The target is a bacterial KTSC domain-containing protein.

Target sequence: MERRGVSSRMIRSIGYDESISTLEIEFNTGAVWNYHDFPLTTWYEFDGAESHGKFFHSFIKKNYRESQVG

Starting binder: MTRVERVLRAMARAREYREFMDYFSEWDVLADDAEERGRGEEYDRLMLRLVGGSRFHLKLRRNFERAAYRRARAAGLSPEAAARAARRFR

All structures and outcomes here are computed predictions, not laboratory measurements.

Binder Phe20 and Glu36 graze target Thr29 and Lys54, respectively. Does F20Q+E36L make the binder less effective than its parent, the best design so far?

Prediction: Yes, far less effective. No reliable pose emerges, and neither edit can be blamed alone.

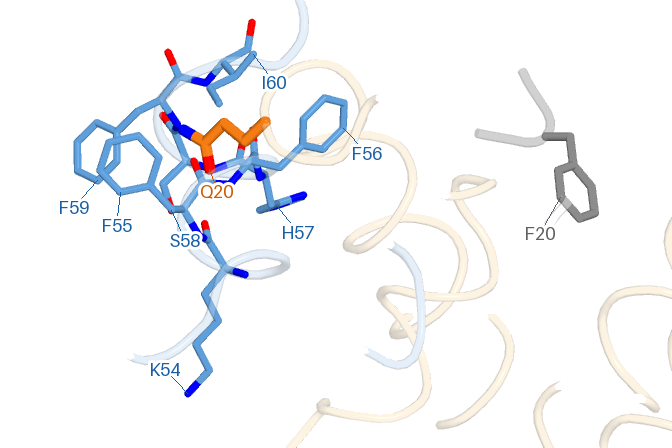
F20Q overlaid on the parent's pose near target Lys54 to Ile60, with the old side chain gray, the new orange and target residues blue. Only one of the repeated predictions is pictured each time, with dashes for its possible hydrogen bonds; some don't hold up in repeat predictions, and the text doesn't count them.

Binder Val29 rests against target Lys54 and His57. Does V29E weaken binding?

Prediction: Yes, it does. The binder's placement becomes uncertain. Despite the nearby lysine, this spot may prefer a compact nonpolar group to a charge.

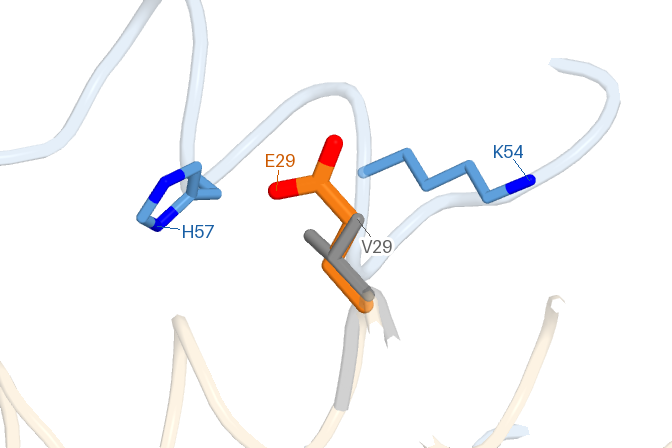
V29E beside target Lys54 and His57.

Binder Leu60 lies against target Asn28 and Thr29. How does L60Y change binding?

Prediction: It boosts binding greatly, and L60Y is carried forward. Tyr60 touches only Thr29, but binder Met21 gains target Met10, binder Phe24 trades Thr29 for target Arg9, and binder Asp28 hydrogen-bonds to target Ser8. Packing against target Ala31 and Phe56 is lost. The larger ring may settle the binder toward the Ser8 to Met10 loop.

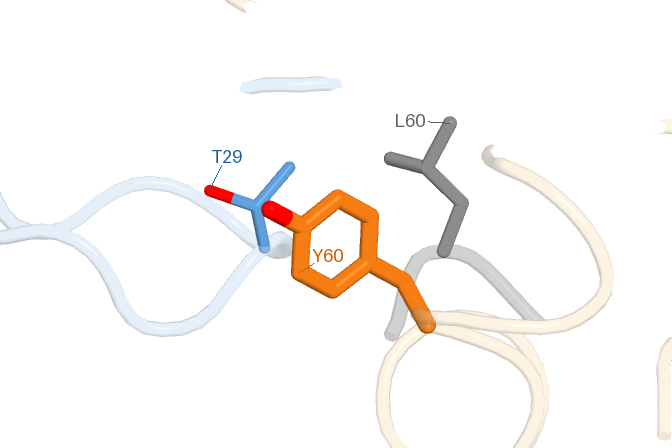
L60Y beside target Thr29, with the old binder overlaid on the new pose.

Binder Asn63 now contacts target Asn28 and Thr29. Does N63V leave the target more firmly bound?

Prediction: No, far less firmly. Val63 meets target Arg9 and Asn28, while the hydrogen bond to target Ser8 disappears and several starting contacts return. Branched, nonpolar valine may fit this polar loop poorly.

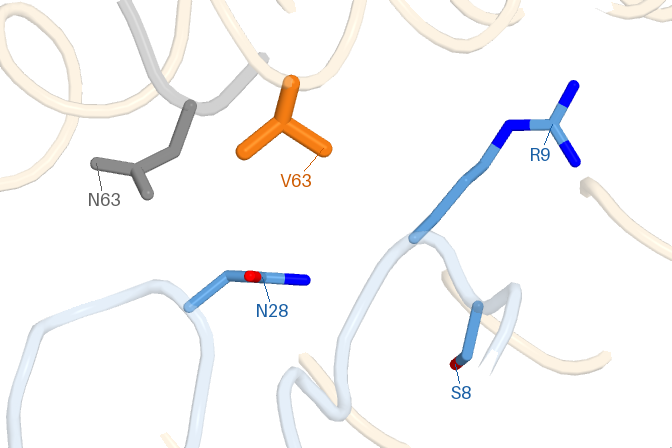
N63V near target Ser8, Arg9 and Asn28, with the old binder overlaid on the new pose.

Binder Tyr17 packs against and hydrogen-bonds to target Thr29. Would the Y17E mutant lose grip?

Prediction: Yes, its grip would loosen sharply. Glu17 scarcely reaches Thr29, and binder Met21's new contact there apparently cannot replace the ring and hydroxyl.

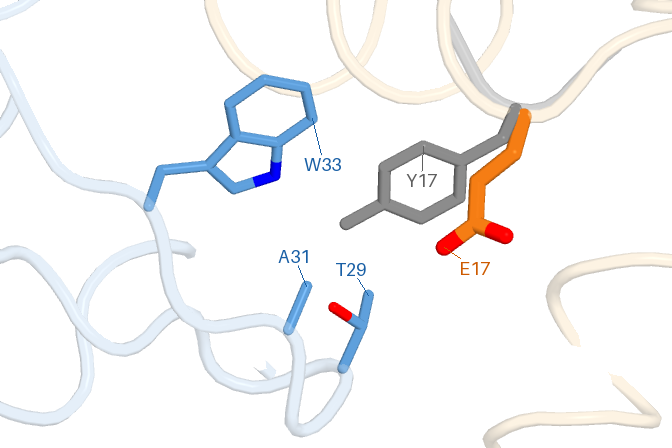
Y17E near target Thr29, Ala31 and Trp33.

Binder Asp22 forms a salt bridge with target Lys62, and binder Ala67 touches target Asn28. Does D22V+A67L make the binder less effective?

Prediction: Yes, far less effective, with no dependable pose. Lost charge pairing, crowding by leucine or both could be responsible.

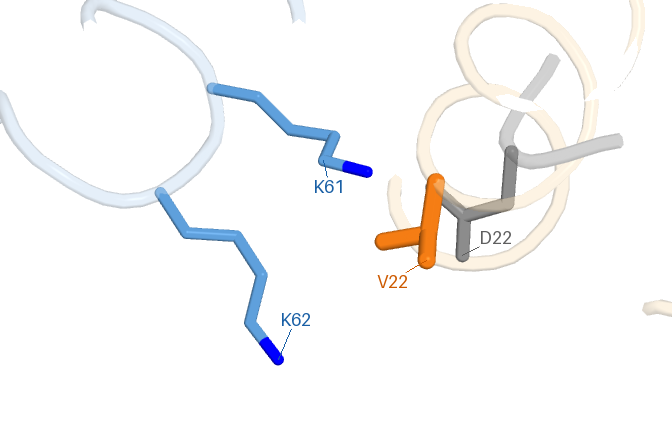
D22V near target Lys61 and Lys62.

Binder Glu35 pairs with target Arg9. Does E35D weaken binding?

Prediction: No, binding looks unaffected, and the parent stays. Asp35 keeps the salt bridge, suggesting that flexible arginine accommodates a shorter acid.

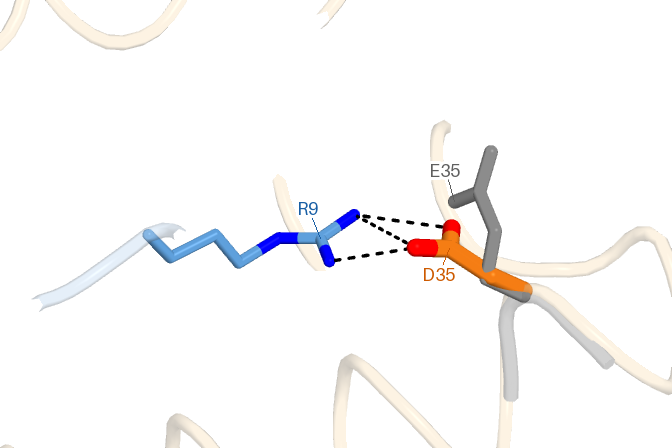
E35D beside target Arg9.

Binder Phe24 leans on target Arg9 and Met10, and binder Ala67 on target Asn28. How does F24R+A67I change binding?

Prediction: It erodes binding severely, leaving no convincing pose. Arginine may repel Arg9, and isoleucine may crowd Asn28, but their effects cannot be separated.

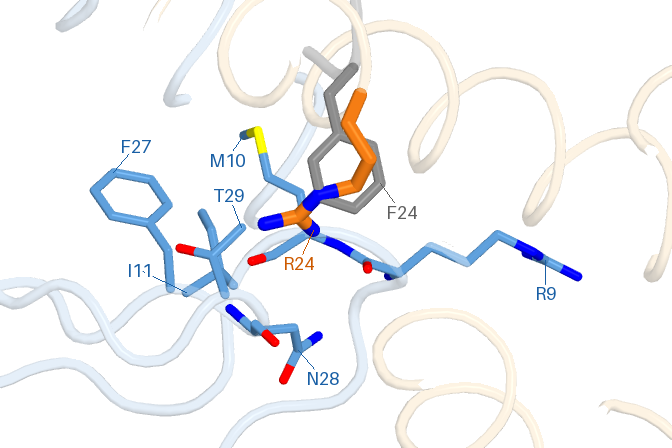
F24R overlaid on the parent's pose near target Arg9, Met10 and Phe27.

Binder Arg13 has no lasting target contact. Does R13A leave the target more firmly bound?

Prediction: No, far less firmly. Ala13 makes no steady contact either, yet the contact shifts elsewhere that accompanied L60Y reverse. The effect seems indirect, and local contacts do not explain it.

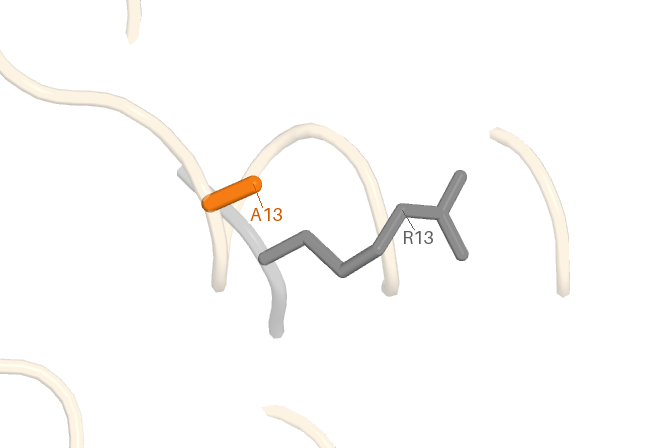
R13A, with no target residue close enough to draw.

Binder Asp22 pairs with target Lys62. Would the D22Q mutant lose grip?

Prediction: Yes, its grip would loosen greatly, and the pose becomes uncertain. Both mutants that neutralize this position fare badly, suggesting that the charge matters.

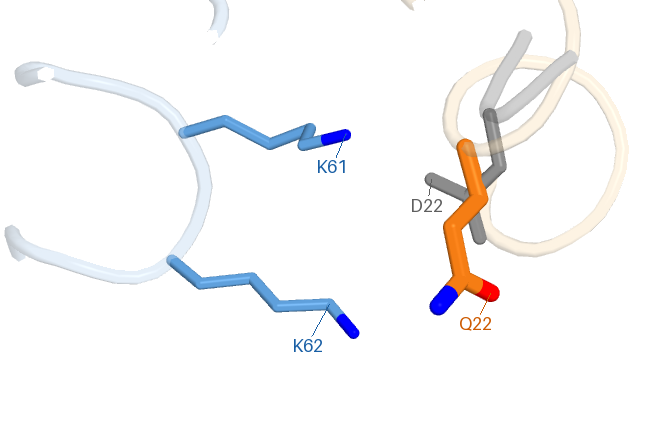
D22Q near target Lys61 and Lys62.

Binder Arg18 forms a salt bridge with target Glu66, while binder His57 has no steady target contact. Does R18K+H57Y make the binder less effective?

Prediction: No, more effective, and both edits join the parent. Lys18 keeps the bridge and adds packing against target Trp33; Tyr57 still lacks steady contact. Binder Met21 reaches target Thr29, binder Asn63 hydrogen-bonds to that residue's backbone, and binder Phe64 replaces Asn63 against target Asn28. Binder Arg66 also leaves the vicinity of like-charged target Arg12. These shifts plausibly help, but neither edit earns sole credit.

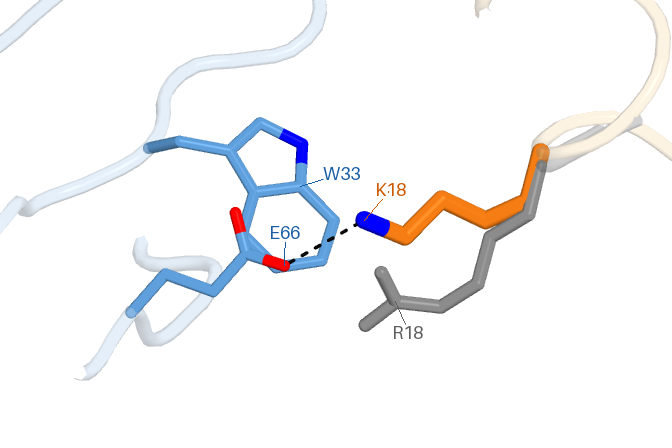
R18K beside target Trp33 and Glu66.

Binder Ala74 just brushes target Ser7. Does A74K weaken binding?

Prediction: No, binding looks unaffected, and the parent stays. Lys74 also only brushes Ser7, probably too peripheral to matter.

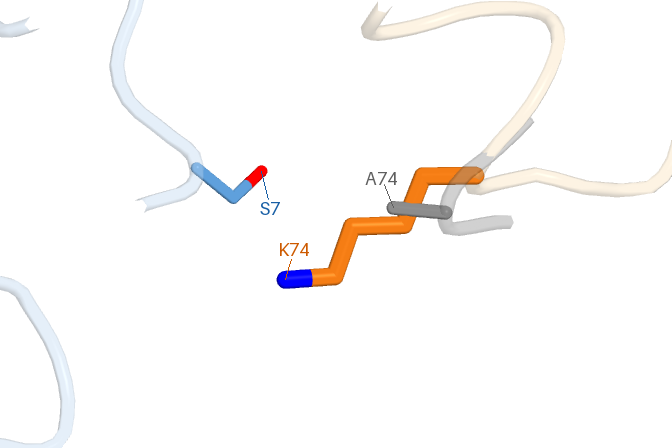
A74K near target Ser7.

Binder Tyr17 hydrogen-bonds to target Thr29. Binder Asp32 hydrogen-bonds to target Ser51 and packs against target Lys54 in a salt bridge. How does Y17H+D32E change binding?

Prediction: It erodes binding severely. The binder adopts a different pose in which neither new residue holds a steady contact, perhaps because two anchors are disturbed together.

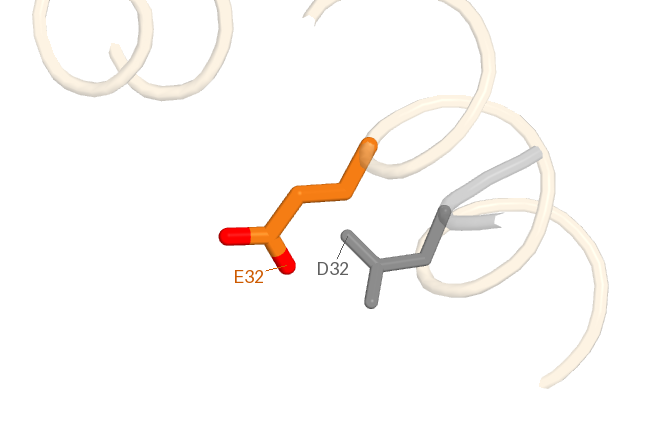
D32E, with the old binder overlaid on the new pose and no target residue close enough to draw.

Binder Trp27 rests on target Arg9, and binder Asp32 holds target Ser51 and Lys54. Does W27Y+D32E leave the target more firmly bound?

Prediction: No, about as firmly, so the parent stays. Tyr27 only skims Arg9, Glu32 keeps Ser51 but loses Lys54, and binder Phe64 loses its packing. Since D32E is tolerated here, the previous loss more likely reflects Y17H or the combination.

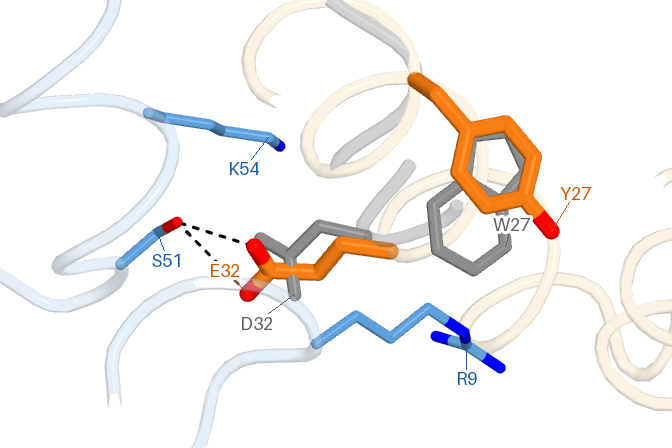
W27Y+D32E near target Arg9, Ser51 and Lys54.

Binder Glu26 grazes target His57, while binder Asp32 engages target Ser51 and Lys54. Would the E26Y+D32H mutant lose grip?

Prediction: Yes, its grip would loosen sharply, with no reliable pose. Removing two acids may spoil the match to a positively charged surface, though neither edit is isolated.

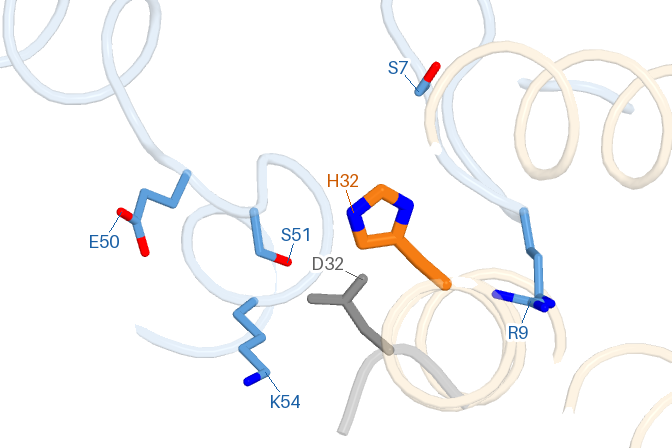
D32H overlaid on the parent's pose near target Arg9, Ser51 and Lys54.

Binder Asn63 touches target Thr29 and hydrogen-bonds to its backbone. Does N63H make the binder less effective?

Prediction: No, about equally effective, and the parent stays. His63 keeps that bond and contacts target Asn28, Thr29 and Gly30, while binder Phe64 loses Asn28. Unlike valine, histidine has a hydrogen-bonding side chain, which may explain the tolerance.

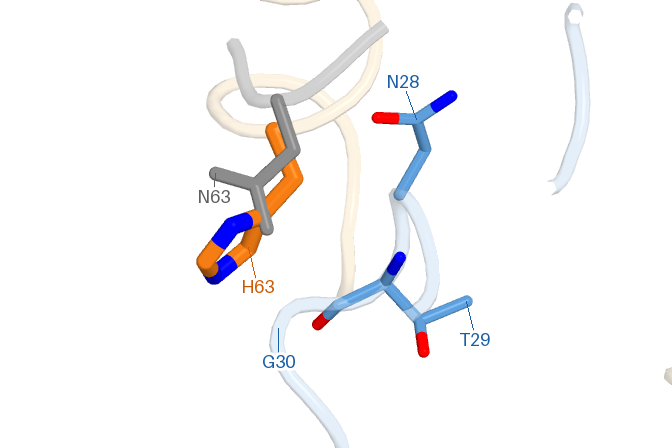
N63H beside target Asn28, Thr29 and Gly30.

Binder Tyr17 bonds to target Thr29, and binder Trp27 lies against target Arg9. Does Y17S+W27I weaken binding?

Prediction: Yes, greatly, and no clear pose remains. Serine is probably too short to replace tyrosine, consistent with the other losses at position 17, although W27I may contribute.

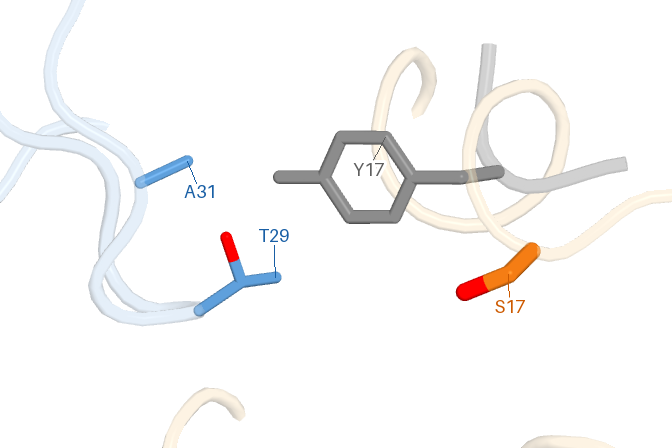
Y17S overlaid on the parent's pose near target Thr29 and Ala31.

Binder Gly40 skims target Arg9. Binder Arg70 hydrogen-bonds to target Asn28 and presses against like-charged target Arg12. How does G40Y+R70V change binding?

Prediction: It leaves binding about as is, and the parent stays. Tyr40 grazes Arg9, and Val70 grazes target Val6 and Ser7. Binder Asp28 and Asp32 gain salt bridges to Arg9, but Asp28 loses target Ser8 and Met10, and binder Asn63 loses its backbone bond. Better charge matching may offset the lost contacts.

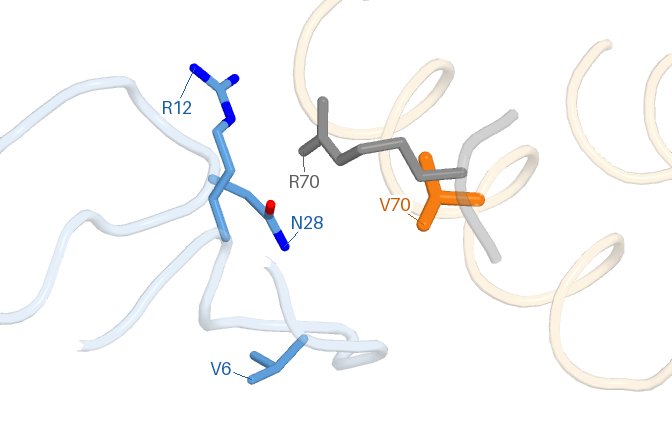
R70V near target Val6, Arg12 and Asn28.

The best design overall carries R18K+H57Y+L60Y and is predicted to bind far better than the starting binder.

Final sequence: MTRVERVLRAMARAREYKEFMDYFSEWDVLADDAEERGRGEEYDRLMLRLVGGSRFYLKYRRNFERAAYRRARAAGLSPEAAARAARRFR

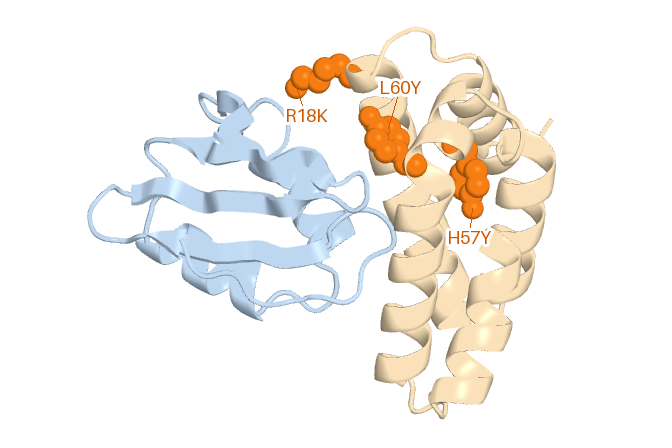
The final complex, with the target pale blue, the binder pale orange and the R18K+H57Y+L60Y side chains as orange spheres.

The predictions favor a binder that covers the target loops around Met10 and Thr29. At Thr29, they favor tyrosines at binder positions 17 and 60 and a hydrogen-bonding asparagine or histidine at 63. Binder Met21 and Phe24 supply nonpolar packing against Met10, while binder Val29 fits against target Lys54 and His57.

Around this patch, they favor complementary charges: an acid of either length at binder position 35 for target Arg9, and at 32 for target Ser51 and Lys54. Binder Lys18, tested only alongside Tyr57, meets target Glu66 and Trp33. Binder Arg13 and Asp22 look worth keeping, although neither has a steady target contact in the final model. Binder position 74 tolerates change, as do 40 and 70 together.

The predictions argue against replacing binder Tyr17, neutralizing Asp22, trimming Arg13, or placing glutamate at 29 or valine at 63. Arginine at 24 and bulk at 67 are also suspect, though that evidence comes only from paired edits.